# Tuning a minibinder against pantetheine-phosphate adenylyltransferase

The target is pantetheine-phosphate adenylyltransferase from Pumilibacter: MTDIGLLAGSFDPFTLGHYDIAVRAAKLFTHLYIGVAADTGNKRCVATLQERTEIVKKSVADISNVCVYTFDGFLTDFAKEIGASTVVRGLRTFKDFEYEKSLSQVYKSQWKDIETVFLISLPEFSHISGTIVRDLALSGGSLTGYVCESARKSVEKVYGRRG

The starting design is an 83-residue minibinder: MSEERERRYEEEKREAFKVFIEELRKYDPDVEEDEVREEFEEEFKDFFDEYDDYDFDAPGVSFAEVAAIAVLNPYLAKRAARQ

Co-folded model of the target and the binder:
Amino acid sequence: MTDIGLLAGSFDPFTLGHYDIAVRAAKLFTHLYIGVAADTGNKRCVATLQERTEIVKKSVADISNVCVYTFDGFLTDFAKEIGASTVVRGLRTFKDFEYEKSLSQVYKSQWKDIETVFLISLPEFSHISGTIVRDLALSGGSLTGYVCESARKSVEKVYGRRG
Amino acid sequence: MSEERERRYEEEKREAFKVFIEELRKYDPDVEEDEVREEFEEEFKDFFDEYDDYDFDAPGVSFAEVAAIAVLNPYLAKRAARQ
């Protein structure tokens, strides 16, 4: 039995697609850590680390065995610190799989005991991306059905005034 | 935007090639960079064109590292098949 799972990402923002994965992952582990990546070197986040983290915390507040942390540097070092040898990622498309396979191999090359497990997105969430959410917020469109209601106003404030 | 994307492409390609060569030399210590550079650059271009997208993150590693491994794995598979 795996005690601790790690769901890591940039979460710019955390979406209902991410929430679906988080709820399901939380049922597979005694504890689930959600790691919000501080490093923006490869990816240009619109929101600050603090803003992204607040949205995640609001979104998953109803999941009792979830903890939200930030991390910088190597994911594998963070995973070791929290005692997590299993990383969870979601898959929406075949294109995602090819990328995620390579990403998981990088993690494995850095720590031989790490494993990546994938959860297949439910059909009703497979269209949701950070890009679509940011575009809707910028245009004043409704975010209902894209983000958690508990975080919707925060997402509207953070992304609705950023270009 | 295309100027910024082109600059990023060149930066990522350079970094990815360093990682690719370092990893490849664990299997083929005597490989010369010139022997593999053209094939690497063709495969890297395909990877970059496909995955240089805001929705493909790399938490706790770099895009260059992911790209290097993505190019390396097929190369190693071909090498093993020839042996």

The site combines a helical stretch of the target, from K95 to Q110, with strand residues A8, G9 and R89, neighboring loops, and the segment from S129 to R134. The binder faces it with its second and third helices and the loop between them. All structures and binding effects here are computed, not measured, and may be mistaken.

Each trial mutates the best design so far and is compared with it. Mutations always refer to binder residues.

## Trial 1: F56Y

F56, in the binder's loop, rests against target K95 and Y99. With tyrosine there, predicted binding is stronger, and F56Y is carried forward.

Y56 keeps both contacts, hydrogen bonds to target D96 and makes a backbone hydrogen bond to Y99. The hydroxyl probably adds a polar anchor without sacrificing the ring's packing.

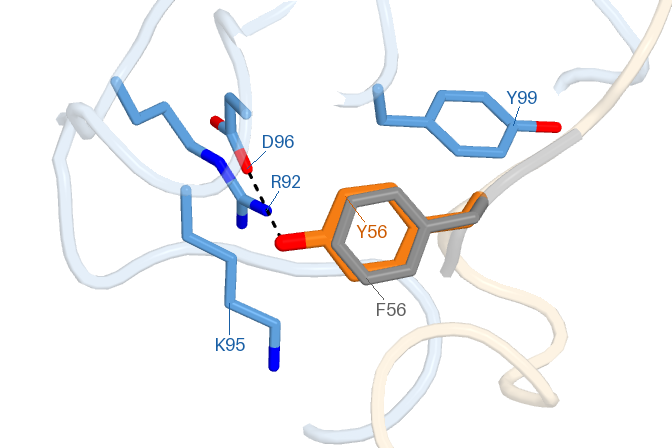
F56Y beside target K95, D96 and Y99, with the old side chain gray, the new one orange and target residues blue. Dashes in these pictures mark polar contacts in a single prediction; the text follows the consensus of the predictions, so the two can differ.

## Trial 2: V66I

V66, on the third helix, packs against target Y99, S102 and L103. The calculation strongly disfavors isoleucine.

I66 loses S102, and binder D55 lets go of target S129. The extra carbon may shift how the binder sits in this particular design.

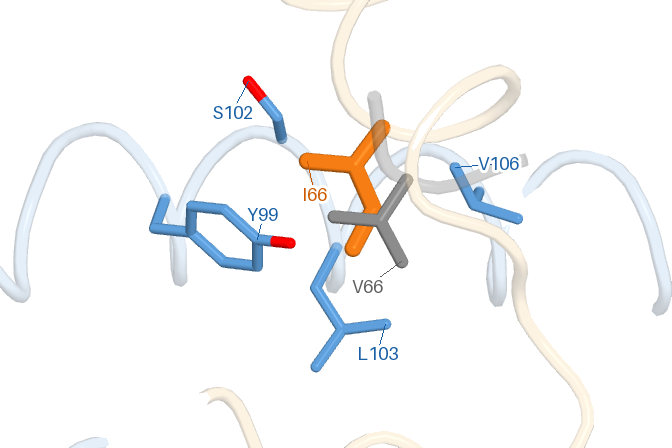
V66I with target Y99, S102, L103 and V106.

## Trial 3: E12R+Y51D+D55N

E12, on the first helix, hydrogen bonds to target N42. Y51, on the second, packs on target K95 and Y99, while loop residue D55 engages target S129 through T131 and forms a salt bridge with R134. Predicted binding is much weaker.

The binder can no longer be placed reliably, so there are no new contacts to read. Losing a ring and altering three charges leaves several possible causes.

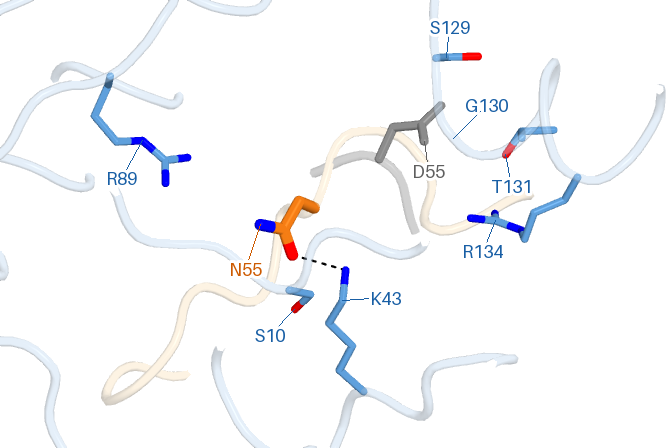
D55N with target S129, G130, T131 and R134.

## Trial 4: E12N

Here only E12 changes, the residue that hydrogen bonds to target N42. The mutation is expected to hurt.

N12 finds no lasting partner, and binder E50 and Y51 lose hydrogen bonds to target K95. Asparagine is shorter than glutamate and may not reach N42.

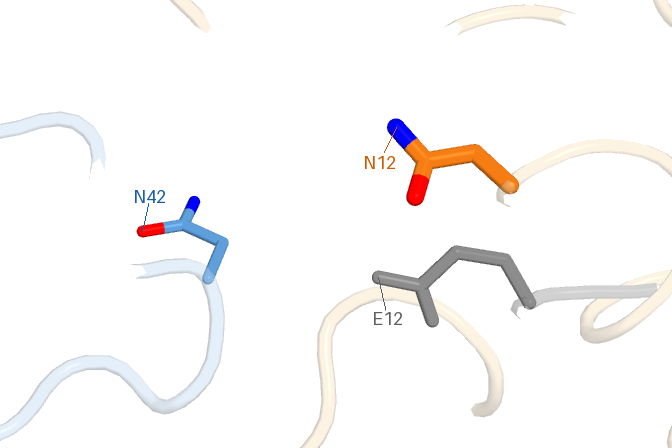
E12N near target N42.

## Trial 5: P59Q+N73L

Loop residue P59 sits against target A8, G9 and R89, with a backbone hydrogen bond to Y107. N73, on the third helix, hydrogen bonds to target Q105. The pair is predicted to bind far worse.

Q59 instead meets target G9, A37 and S10, and L73 only grazes Q105. Losing proline's rigid fit or asparagine's hydrogen bond could be responsible.

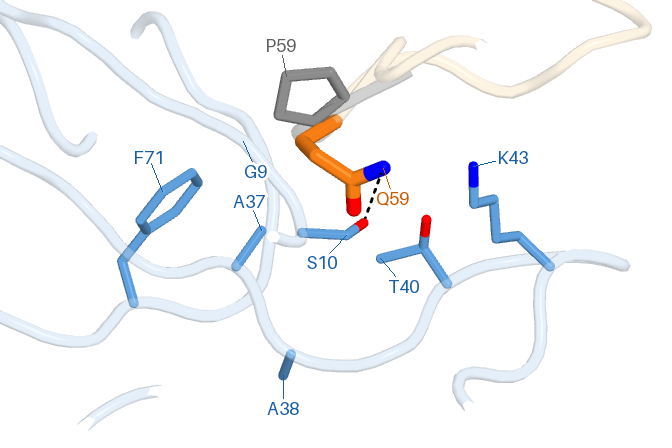
P59Q with target G9, S10 and A37.

## Trial 6: Y56I+G60F+I69S

Y56 engages target K95, D96 and Y99, and loop residue G60 pairs its backbone with target L75. I69, on the third helix, lies against target S102, Q105 and V106. Predicted binding weakens sharply.

The binder shifts. F60 packs widely, including on target F71 and L75, but the backbone pairing disappears. I56 loses D96 and S69 loses V106. The new packing apparently cannot make up for these losses.

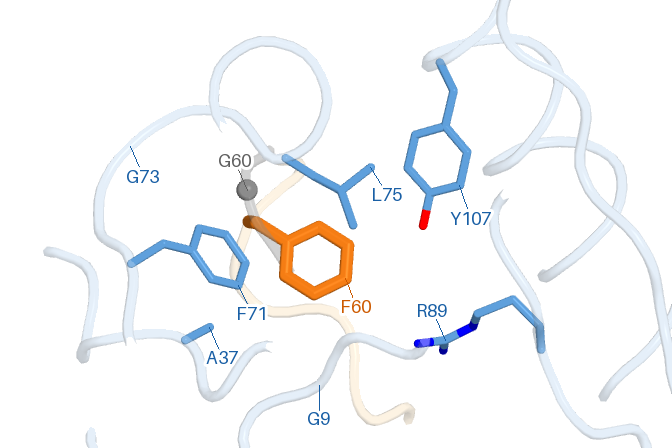
G60F among target G9, F71, L75 and Y107.

## Trial 7: D55E

D55 hydrogen bonds along target S129 to T131 and pairs with R134. Lengthening it to glutamate leaves predicted binding about the same, and the mutation is not kept.

E55 still touches S129 and T131, but its salt bridge is to target R92. Swapping one arginine for another looks like an even trade.

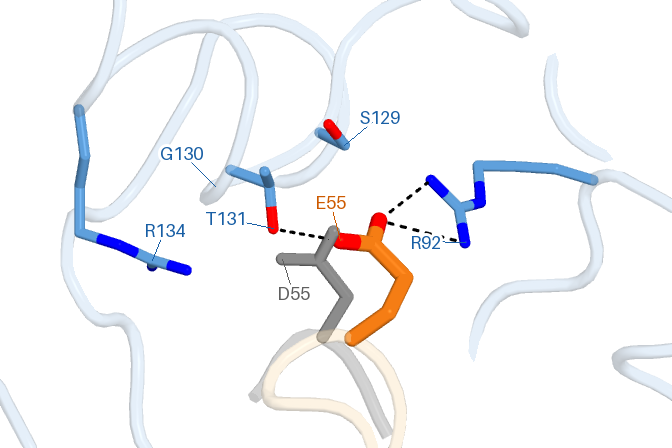
D55E with target R92, S129, T131 and R134.

## Trial 8: D55E+I69F

The same D55 mutation now accompanies a change to I69, which contacts target S102, Q105 and V106. The calculation favors the pair, and both are carried forward.

E55 again pairs with target R92, while F69 covers Q105 and V106 and reaches S109. Since D55E alone made no difference, the gain probably comes from the larger ring lying along the target helix.

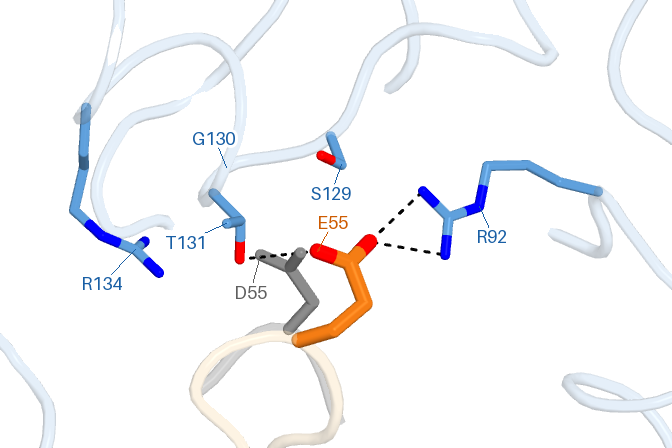
D55E, in the double mutant, with target R92, S129, T131 and R134.

## Trial 9: E12N+R14E+L24A

All three positions are on the first helix, and none steadily touches the target in the best design so far. The combination is predicted to bind much worse.

The replacements make no steady contact either, yet binder E55 loses its salt bridge to target R92. Direct contacts do not explain this result; an effect on the binder's own fold is possible.

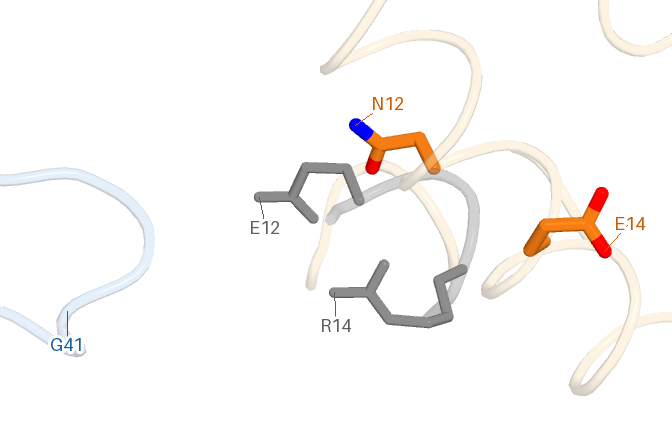
E12N and R14E with target G41.

## Trial 10: V66I

V66 still packs on target Y99, S102 and L103, but now in a binder carrying E55 and F69. This time isoleucine leaves predicted binding essentially unchanged, and valine stays.

I66 keeps all three contacts, including the one with S102 that it lost before. Its cost seems to depend on the surrounding design.

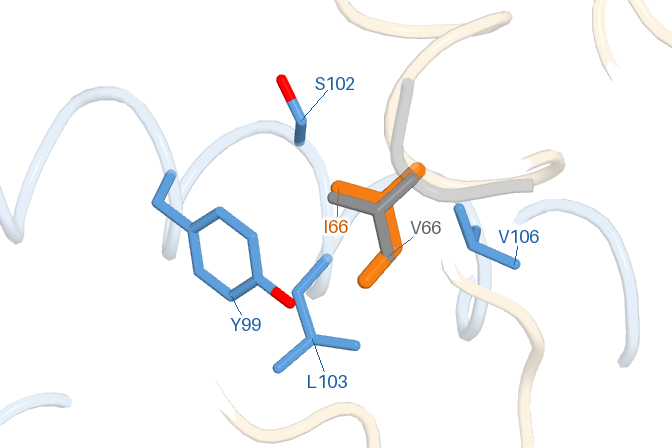
V66I in the updated binder, with target Y99, S102, L103 and V106.

## Trial 11: Y51D+Y54D+P59M

Y51 packs on target K95 and Y99, loop residue Y54 on target R44, and P59 on target A8, G9 and R89. The calculation heavily disfavors this set.

D51 loses steady contact, D54 hydrogen bonds to target T131, and M59 extends to target F71 and L75. Binder D57 also loses its salt bridge to R89. Methionine's reach may not offset these losses, though the mutations cannot be separated.

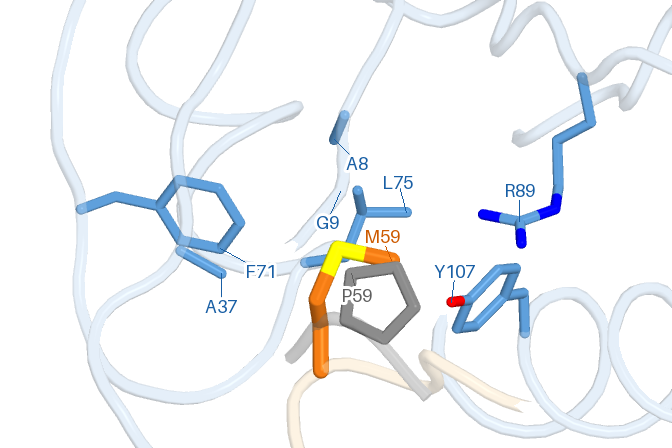
P59M with target A8, G9, A37, F71 and L75.

## Trial 12: E55D+P59W+V61Q

In the loop, E55 pairs with target R92, P59 fits against target A8, G9 and R89, and V61 packs on target V106 and Y107. Predicted binding is far weaker.

The binder moves, leaving W59 touching only R89 and Q61 without a steady partner. D55 hydrogen bonds to T131. Aspartate served there earlier, so suspicion falls on the other two, perhaps on tryptophan's bulk.

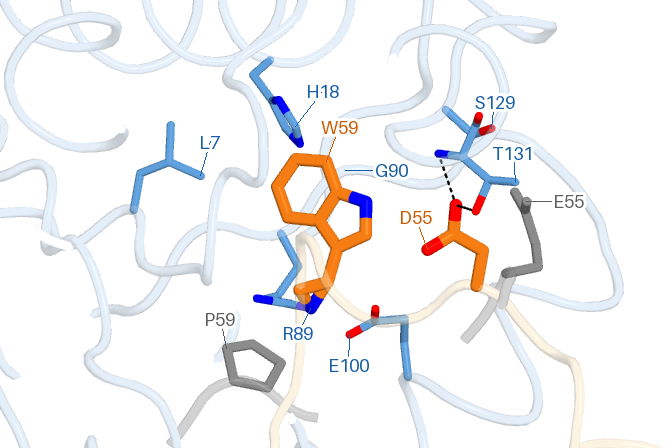
P59W and E55D with target R89, S129 and T131, the old binder overlaid on the new position.

## Trial 13: D52G+Y54F+E55S

Loop residue D52 has no steady target contact, Y54 leans on target R44, and E55 engages target R92, S129 and T131. These mutations are expected to hurt a great deal.

The binder settles differently, with F54 against target K95 and neither G52 nor S55 holding the target. Removing the acid at 55 is a plausible cause, as is loosening the loop with glycine.

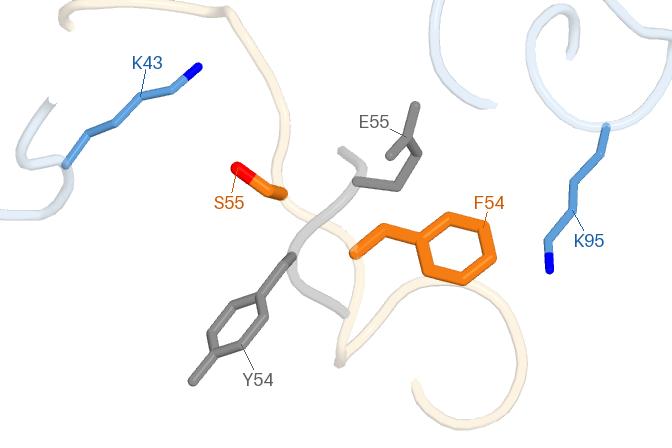
E55S and Y54F with target K43 and K95, the old binder overlaid on the new position.

## Trial 14: D57Y+S62N+F63T

Loop residue D57 forms a salt bridge with target R89 and hydrogen bonds to S10 and Y99. S62 in the loop and F63 on the third helix have no steady target partners. This design is predicted to bind much worse.

Y57 packs on target K43 and Y99 but makes none of those polar bonds. N62 brushes target F74, and T63 makes no steady contact. The missing carboxylate is a likely contributor.

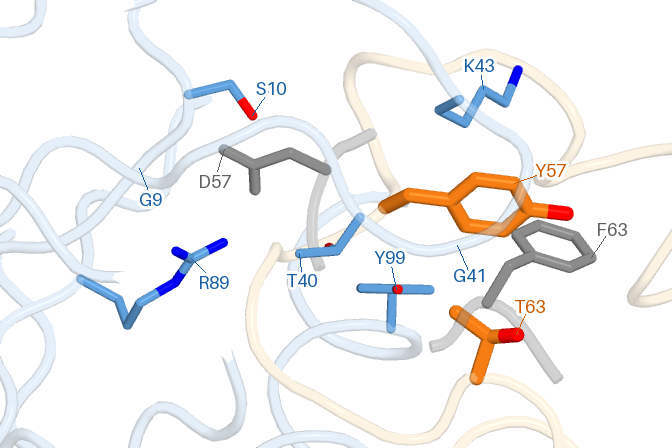
D57Y and F63T with target S10, K43, R89 and Y99.

## Trial 15: Y54I+V61A+A70G

Y54 touches target R44, V61 packs on target V106 and Y107, and A70, on the third helix, only just meets target S102. Predicted binding is stronger, and all three mutations are carried forward.

I54 packs on target R134, and the backbones of I54, A61 and G70 hydrogen bond to target K43, T40 and S102, respectively. Smaller side chains may let the main chain approach more closely, but no single mutation can take the credit.

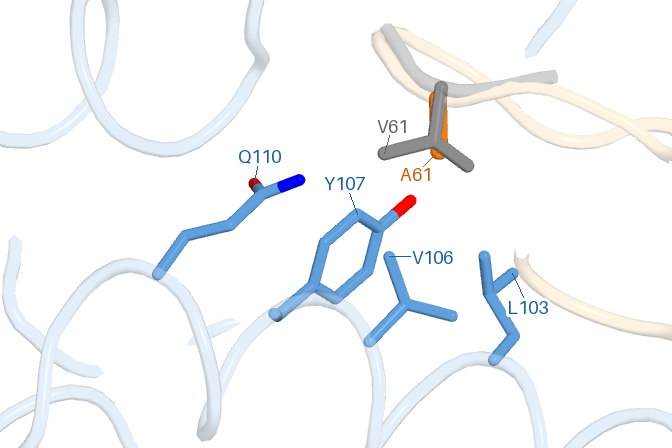
V61A with target L103, V106, Y107 and Q110.

## Trial 16: D57V

D57 still bonds to target S10, R89 and Y99, although it also lies near the like charge of target E100. The calculation strongly disfavors valine.

V57 merely packs on target K43. This single mutation suggests that aspartate's salt bridge and hydrogen bonds far outweigh any repulsion from E100.

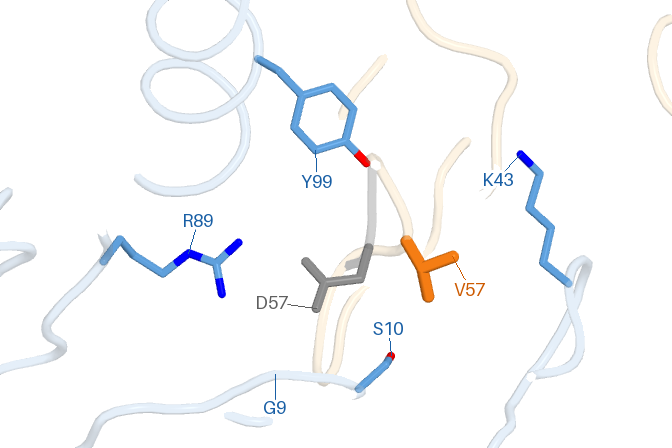
D57V with target S10, K43, R89 and Y99.

## Trial 17: Y51R+E65D+F69I

Y51 rests on target K95 and Y99. On the third helix, E65 packs on target V106 and hydrogen bonds to Q110, while F69 spans target S102 to S109. Predicted binding drops steeply.

R51 only skims target N42, the shorter D65 loses Q110, and I69 loses V106 and S109. Each mutation gives up contacts, so the cost may be shared.

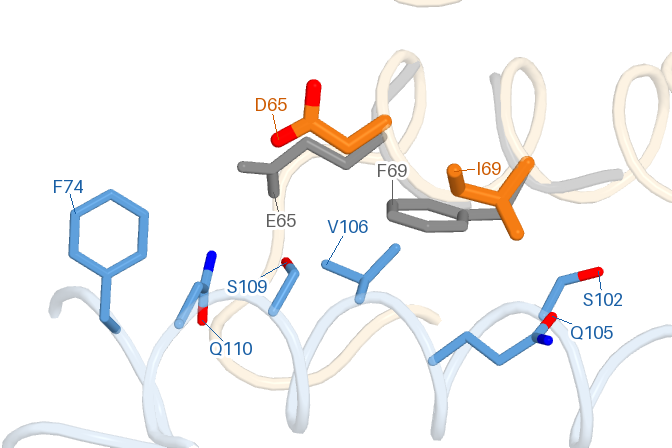
F69I and E65D with target Q105, V106, S109 and Q110.

## Trial 18: E55I+F69L

E55 now forms salt bridges with both target R92 and R134 and hydrogen bonds to G130 and T131. F69 covers target S102, Q105, V106 and S109. The pair is expected to hurt badly.

I55 touches R92 and makes a backbone hydrogen bond to target R89, but cannot form salt bridges. L69 retains only Q105. Both the lost charge and the lost ring probably matter.

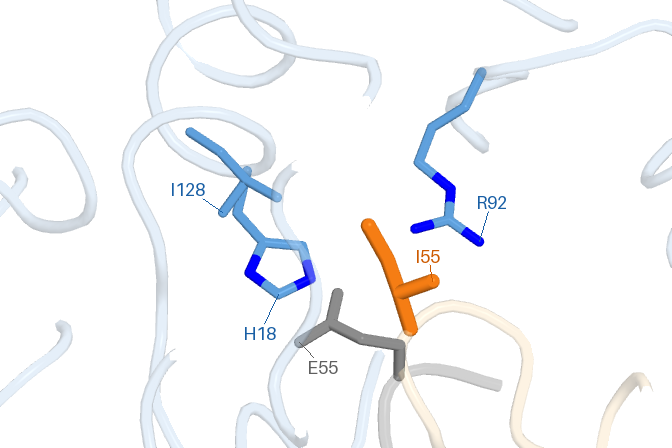
E55I with target H18, R92 and I128, the old binder overlaid on the new position.

## The final design

The best design overall comes from trial 15: MSEERERRYEEEKREAFKVFIEELRKYDPDVEEDEVREEFEEEFKDFFDEYDDIEYDAPGASFAEVAAFGVLNPYLAKRAARQ

It carries Y54I+D55E+F56Y+V61A+I69F+A70G. It is predicted to bind far better than the starting design, and its interface is modelled with confidence.

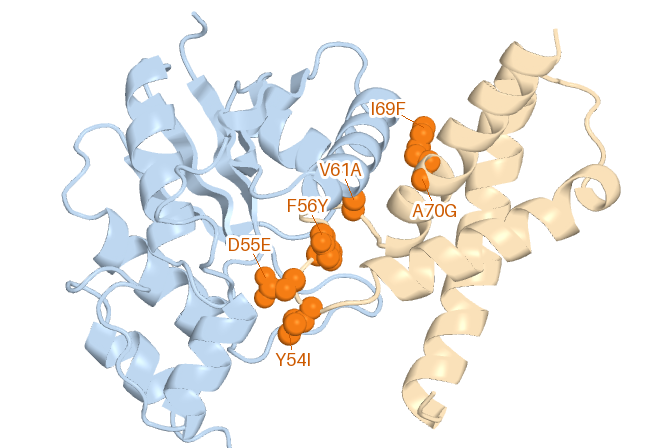
The final complex, with the target pale blue, the binder pale orange and side chains that differ from the start as orange spheres.

## What this target wants from a binder

The predictions favor a loop with two acids: aspartate at binder position 57 for target R89 and S10, and glutamate or aspartate at 55 for the target's T131 and nearby arginines. Between them, tyrosine at 56 packs on target K95 and Y99 while hydrogen bonding to D96.

On the binder's helices, they favor phenylalanine at 69 against target Q105, V106 and S109, valine at 66 against Y99 and L103, and glutamate at 12 near N42. Smaller residues at 54, 61 and 70 are favored as a group.

Binder Y51, P59 and G60 look worth keeping, although they were only replaced alongside other residues. The predictions argue against removing the acid at 55 or 57, putting larger side chains at 59 or 60, and assuming that residues without target contacts are free to change.